Target, a YopX protein domain-containing protein: MIFKDINNQEIKDGDIVKITDCKWNDYDVYEIKYRNDDFWVMAHGEIVDLLLNFSNKNRYDIEVLND
Starting binder, an 81-residue minibinder: MGVLLRVRLRDADGNSVSVFARLPRDLEEVAEDAKRFLLSRIRFDVDEGEVTITDGNTRLTITVTKRNGKIRIRFSARRLA

The target comes from tailed bacteriophages (unclassified Caudoviricetes), and the sequence may be one domain of a longer protein. The site has two characters. One side is acidic, with Asp21, Asp26 and Asp28 around Lys23 and the exposed ring of Trp24. The other is greasier, with Trp40, Ala43, Ile47, Val48 and Leu50, edged by His44, Glu46 and Asp49. In the starting model, the binder's strand 1 set Arg6, Arg8 and Arg10 along the acidic side, while Leu4, Phe20, Thr54 and Leu80 faced the greasier one. All structures here are models, and whether a substitution helped, hurt or did nothing was also computed, never measured. Each step was tried on the working design, meaning the best one so far.

The first step was Arg22Tyr/Gly56Ile. Arg22, on strand 2, hydrogen-bonded through its side chain to the backbone of target His44 and lay against that residue. Gly56, in a loop, only grazed target Ile47. The pair probably impaired binding, by a plain margin in the prediction, so the working design stayed as it was. The model gave no reliable placement for the variant, so there are no new contacts to read. Tyrosine is shorter than arginine and uncharged, which may have cost the His44 contact, but the two changes can't be separated.

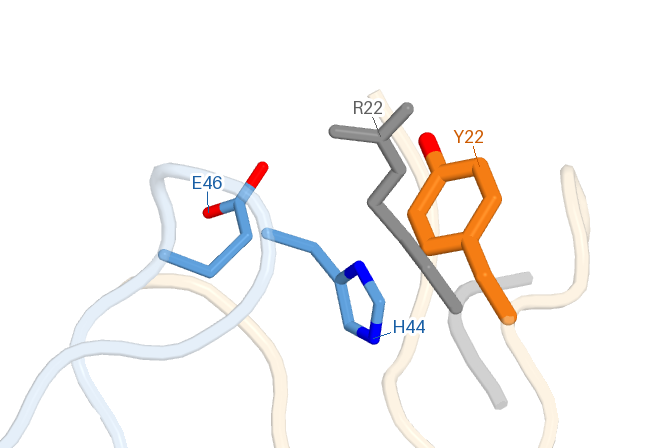
Binder substitution Arg22Tyr near target residues His44 and Glu46, with the old side chain in gray, the new one in orange and the target in blue. The close-ups each come from a single predicted structure, whose polar contacts are dashed; only those that persist from model to model count as bonds in the text.

Next came Leu4Phe/Arg8Thr, both on strand 1. Leu4 packed against target Glu46 and Val48. Arg8 formed salt bridges with Asp21 and Asp26 and lay on Trp24, despite the like charge of target Arg59 nearby. Per the model, the pair probably impaired recognition of the target, again plainly, and it was dropped. No dependable pose came back. Threonine has no charge to offer two aspartates, a likely part of the problem, though Leu4Phe may have contributed.

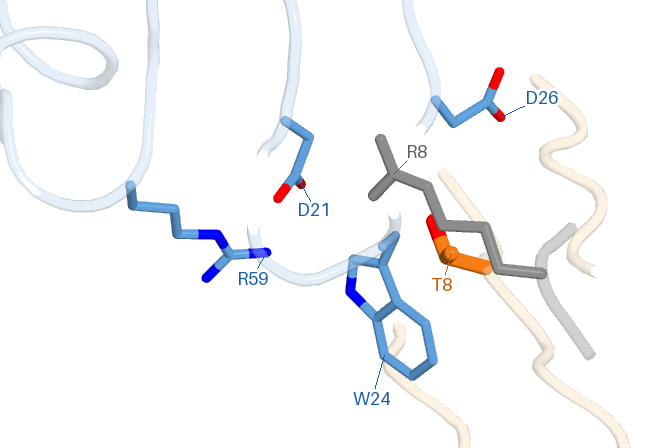
Binder substitution Arg8Thr near target residues Asp21, Trp24, Asp26 and Arg59.

The third step was Arg43Thr/Ala81Ile. Neither Arg43, on helix 1, nor Ala81, at the C-terminus, had a steady contact with the target. With both substitutions in place, affinity for the target was predicted to rise, a clear improvement, and this became the new working design. Ile81 now packed on target Trp40, and binder Arg22 gained a salt bridge with Glu46. Thr43 still touched nothing. The extra greasy surface on Trp40 is a reasonable explanation, but the step doesn't isolate it.

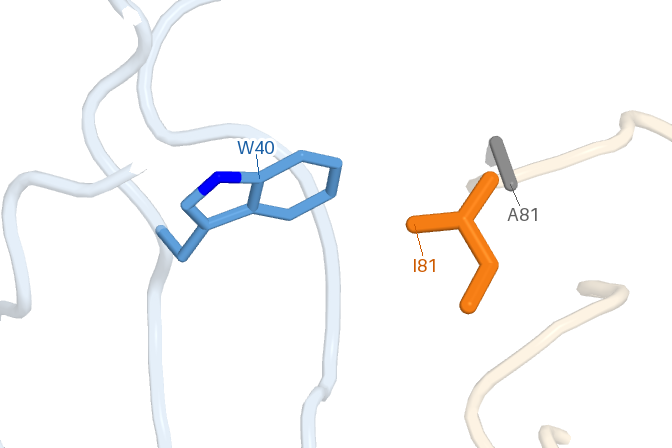
Binder substitution Ala81Ile near target residue Trp40.

On that background came Thr54Val/Arg78Leu. Thr54, on strand 3, made only slight contact with target Ile47 and Val48. Arg78, on strand 5, formed a salt bridge with Asp49 and packed on Asn53. With the pair made, recognition of the target was predicted to improve plainly, and both were carried forward. Val54 packed on Val48, and Leu78 on Asp49 and Leu50. Leu4 and Phe20 now lay against His44, and the backbone of Leu80 hydrogen-bonded to target Arg35, while Glu50 lost its contacts with Trp24. Both new side chains are nonpolar and sit by nonpolar neighbors, which probably helped, in unknown shares.

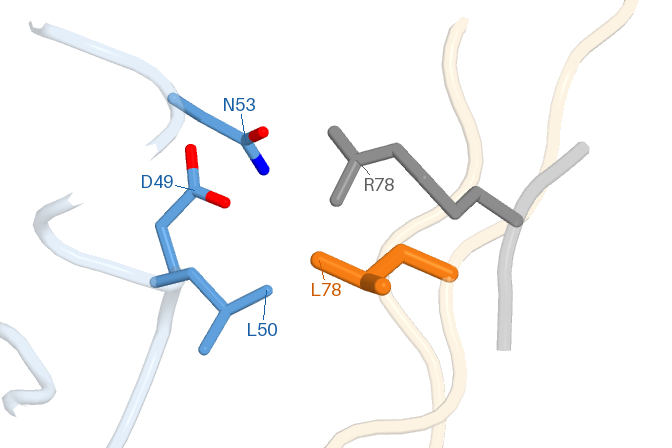
Binder substitution Arg78Leu near target residues Asp49, Leu50 and Asn53.

Then a single substitution, Arg6Asn. Arg6, on strand 1, held salt bridges with target Asp26 and Asp28. The predicted outcome was a loss of binding to the target, and a large one, so Arg6 stayed. The variant had no pose worth interpreting. Asparagine is short and neutral, so it could not replace those charge pairs.

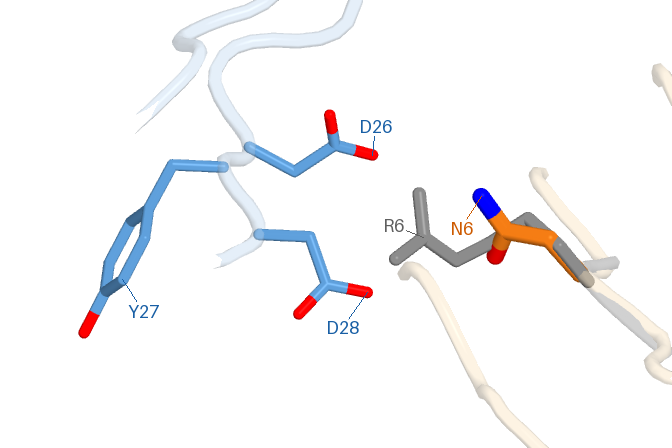
Binder substitution Arg6Asn near target residues Asp26, Tyr27 and Asp28.

Glu48Ala followed. Glu48, on strand 3, formed a salt bridge with target Lys23 and packed on Trp24. The substitution probably impaired binding severely, and the working design was kept. Again the modelled placement was too uncertain to read. Alanine removes the negative charge facing Lys23 and most of the side chain beside Trp24, which fits the result.

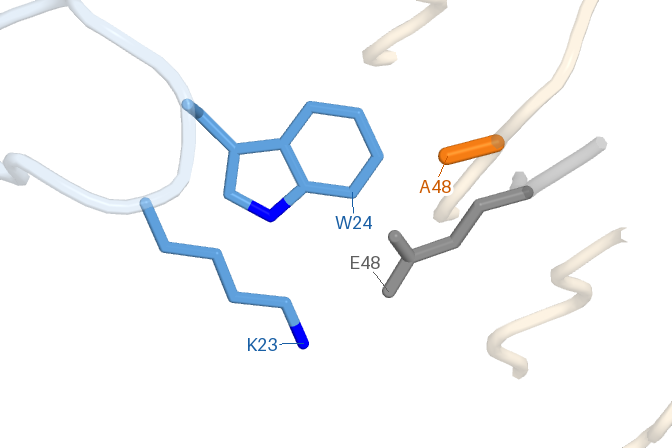
Binder substitution Glu48Ala near target residues Lys23 and Trp24.

Arg59His tested strand 4. The binder's Arg59 hydrogen-bonded through its side chain to the backbone of target Val48, and both packed on and formed a salt bridge with Asp49. Per the model, the change probably impaired recognition of the target by a wide margin, and it was rejected. No trustworthy contacts were available for His59. Histidine is shorter and often neutral, so it is likely a poor stand-in for an arginine doing both jobs.

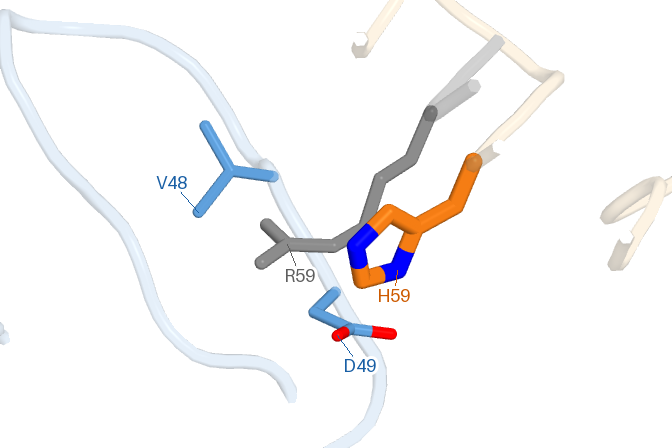
Binder substitution Arg59His near target residues Val48 and Asp49.

Arg8Lys went back to strand 1, this time keeping the positive charge. Arg8 still bridged target Asp21 and Asp26 and lay on Trp24. With lysine there, affinity for the target was predicted to fall sharply, and arginine was retained. The model could not settle on a pose. Charge alone evidently did not satisfy this position in the prediction; arginine's broader, flat end group may suit two acids and an aromatic ring better.

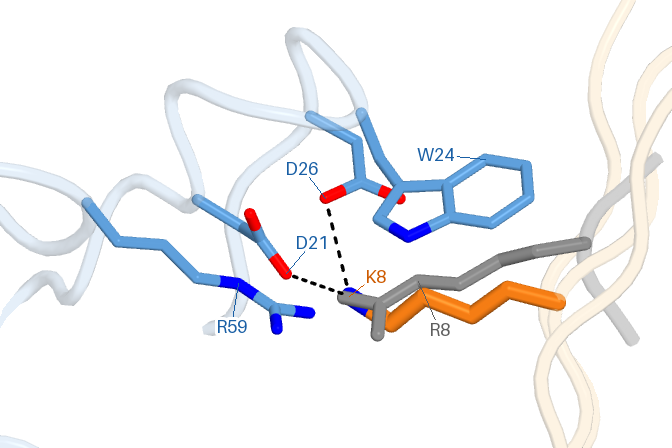
Binder substitution Arg8Lys near target residues Asp21, Trp24, Asp26 and Arg59.

The next step was Leu4Tyr/Leu9Trp, also on strand 1. Leu4 packed on target His44, and Leu9 made only a marginal contact with Trp24. With these two made, recognition of the target was predicted to deteriorate badly, so neither was kept. There was no credible interface to inspect. Both new side chains are much bulkier, and crowding is possible, but the contacts don't show which one did the damage.

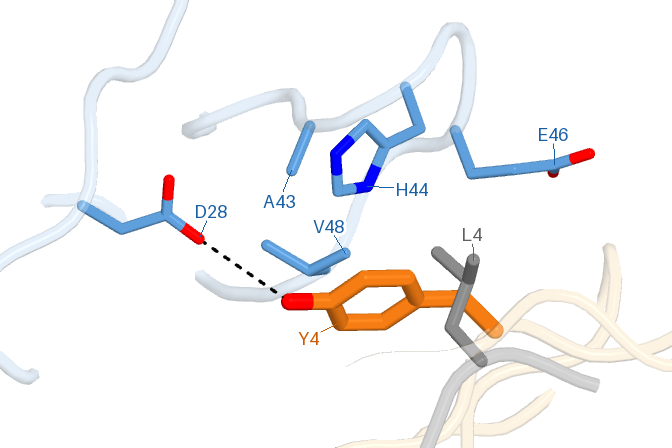
Binder substitution Leu4Tyr near target residues Asp28, Ala43, His44, Glu46 and Val48.

Arg6Lys/Val54Ile was a chemically mild pair. Arg6 bridged target Asp26 and Asp28, and Val54 packed on Val48. The predicted outcome was a plain loss of binding to the target, and the working design stood. This time the pose was readable: Lys6 kept both salt bridges and Ile54 still packed on Val48. Phe20 gained contacts with Asp28 and Ala43, and Leu4 with Ala43, but Leu80 lost its backbone hydrogen bond to Arg35 and its packing on Val48. Those losses may matter, though the contacts don't settle the cause.

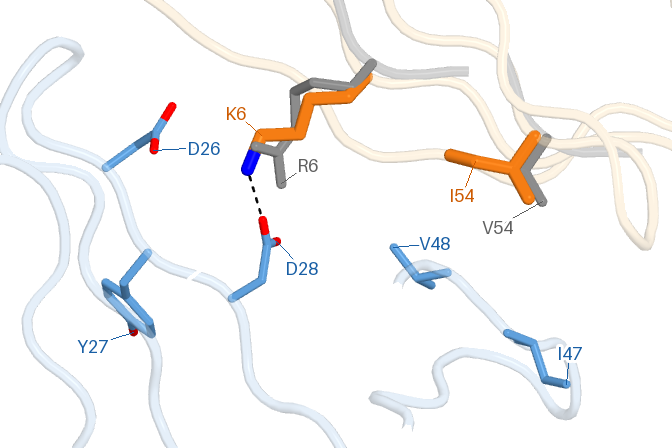
Binder substitutions Arg6Lys and Val54Ile near target residues Asp26, Tyr27, Asp28, Ile47 and Val48.

Ala12Glu/Ile81Ala came next. Ala12, in a loop, had no steady contact, and Ile81 by now only brushed target Arg35. The pair probably made no real difference to binding, and the working design was not replaced. Neither new residue had a steady contact. The backbone of Gly56 gained a hydrogen bond to Glu46, while salt bridges from Arg6 to Asp26 and Arg22 to Glu46 disappeared. With so little contact at either position beforehand, a flat result is unsurprising.

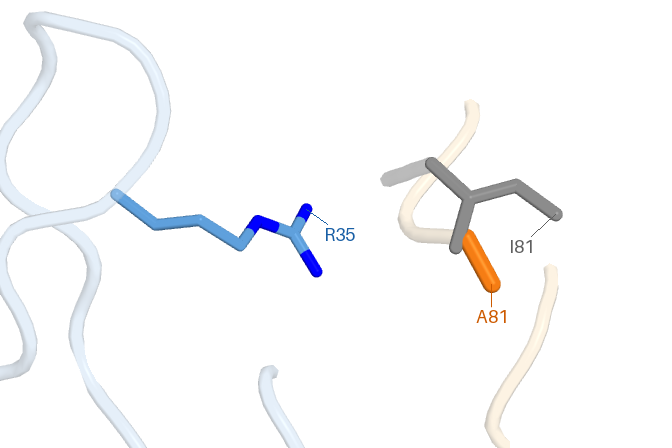
Binder substitution Ile81Ala near target residue Arg35.

Leu80Asp was tried alone. Leu80, in the C-terminal loop, packed on target Trp40, Ile47 and Val48, and its backbone hydrogen-bonded to Arg35. Per the model, the aspartate probably impaired recognition of the target greatly, and leucine stayed. The variant's placement was unreliable. A negative charge among nonpolar side chains is the likely fault.

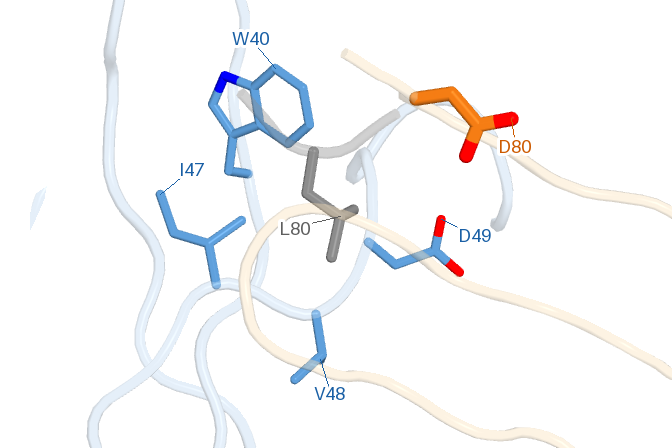
Binder substitution Leu80Asp, laid onto the earlier design's pose, near target residues Trp40, Ile47, Val48 and Asp49.

Ser18Thr adds a single methyl group. Ser18, on strand 2, hydrogen-bonded to target Asp26 and packed against it. With threonine, affinity for the target was predicted to fall by a large amount, so serine was kept. No usable pose came back. Threonine keeps the hydroxyl, so the added methyl may simply not fit, but no contact confirms that.

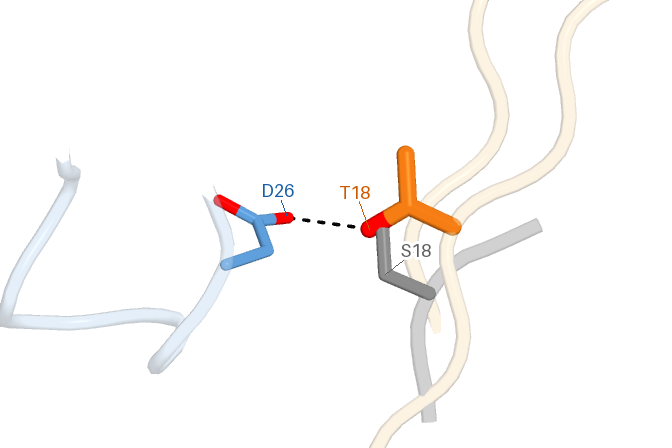
Binder substitution Ser18Thr near target residue Asp26.

Phe20Trp/Val54Ile paired two positions facing the greasier side. Phe20, on strand 2, packed on target His44, and Val54 on Val48. With both made, recognition of the target was predicted to continue essentially unaltered, and the working design remained. Trp20 hydrogen-bonded to Asp28 and packed on Asp28, His44 and Val48, and Ile54 touched Glu46 and Val48. Ser16 gained a side-chain hydrogen bond to the backbone of Trp24, and Glu50 packed on Trp24 again, while Leu80 lost Val48. New contacts did not add up to a better prediction here.

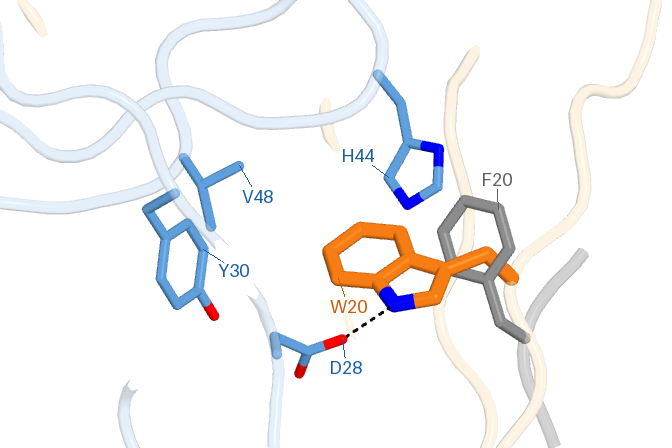
Binder substitution Phe20Trp, from the step pairing it with Val54Ile, near target residues Asp28, Tyr30, His44 and Val48.

Arg6Met/Leu78Lys swapped charge and grease at two sites. Arg6 bridged target Asp26 and Asp28, and Leu78 packed on Asp49 and Leu50. The predicted outcome was a plain loss of binding to the target, and the pair was discarded. Met6 made only faint contact with Tyr30 and Val48. Lys78 did form a salt bridge with Asp49, but Arg22 lost its own with Glu46 and Val54 no longer packed on Val48. Losing the positive charge beside two aspartates probably hurt, though Lys78 may share the blame.

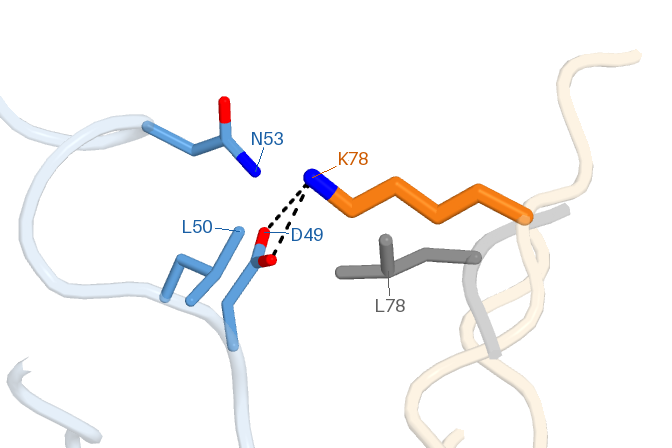
Binder substitution Leu78Lys near target residues Asp49, Leu50 and Asn53.

Phe20Trp then got its own test, with Val54 left in place. Phe20 was still packing on target His44. Made alone, the substitution was predicted to strengthen binding by a large margin, and it became the new working design. Trp20 hydrogen-bonded to Asp28 and packed on Asp28, Ala43 and His44. The Ser16 and Glu50 contacts with Trp24 appeared again, at the cost of the Arg6 salt bridge with Asp26. Tryptophan is larger than phenylalanine and can hydrogen-bond, which plausibly explains the predicted gain. Against the earlier pair, it also suggests that Ile54 was a handicap alongside Trp20.

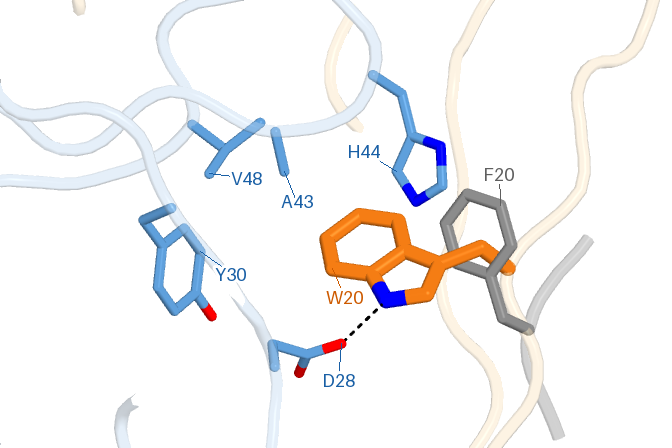
Binder substitution Phe20Trp, made alone, near target residues Asp28, Tyr30, Ala43, His44 and Val48.

Gly2Ser/Leu78Arg was tried on that background. Gly2, in the N-terminal loop, had no steady contact, and Leu78 packed on target Leu50. Per the model, the pair probably impaired recognition of the target, plainly, and was not adopted. Ser2 touched nothing steadily. Arg78 regained a salt bridge with Asp49, but Trp20 lost its hydrogen bond to Asp28 and its packing on Asp28 and His44, hydrogen-bonding to Tyr30 instead. The disturbed Trp20 contacts may explain the drop.

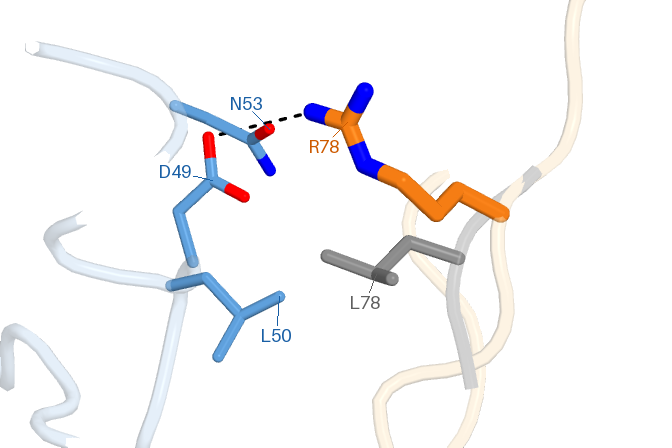
Binder substitution Leu78Arg near target residues Asp49, Leu50 and Asn53.

So the best design was the one created by Phe20Trp alone, which also carries Arg43Thr, Thr54Val, Arg78Leu and Ala81Ile. It was predicted to be far better than the start, with a confidently modelled interface, though real binding remains unknown.

Final binder: MGVLLRVRLRDADGNSVSVWARLPRDLEEVAEDAKRFLLSRITFDVDEGEVTIVDGNTRLTITVTKRNGKIRIRFSALRLI

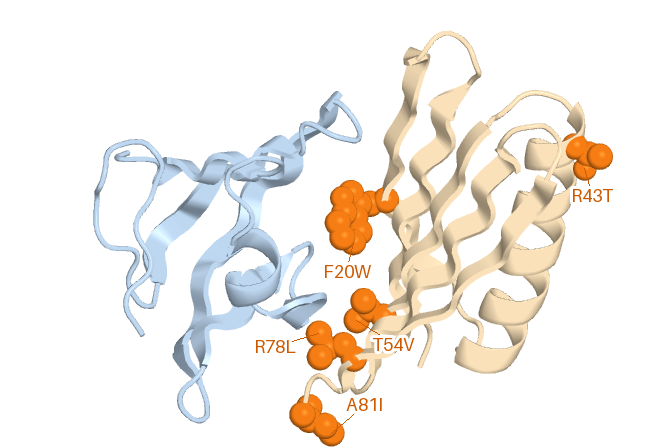
The whole final complex, with the target in pale blue, the binder in pale orange and the side chains that differ from the start as orange spheres.

What do the predictions favor against this target? On the acidic side, positive charge of the right shape. Arg8 should stay arginine, since even lysine was predicted to be much worse. Arg6 faces target Asp28 and sometimes Asp26; asparagine there was strongly disfavored, while lysine and methionine were tested only in losing pairs. Glu48 should keep its negative charge for Lys23, and Ser18 should stay small beside Asp26. Arg59 is worth protecting for its contacts with Val48 and Asp49.

On the greasier side, position 20 favors a large aromatic that can also hydrogen-bond, and tryptophan was predicted to do better than phenylalanine. Position 80 needs a nonpolar side chain, and aspartate should be avoided. Valine looks best at 54, with isoleucine apparently a drawback next to Trp20. Position 78 seems to prefer leucine: both returns to a positive charge formed a salt bridge with Asp49 yet came with worse predictions, although every test there had a partner change. Leu4 and Arg22 are also best left alone, with the same caveat. Position 81 is more forgiving. The broad lesson is to match charge where the target is acidic, keep grease against grease, and not assume that an extra salt bridge or a conservative swap comes free.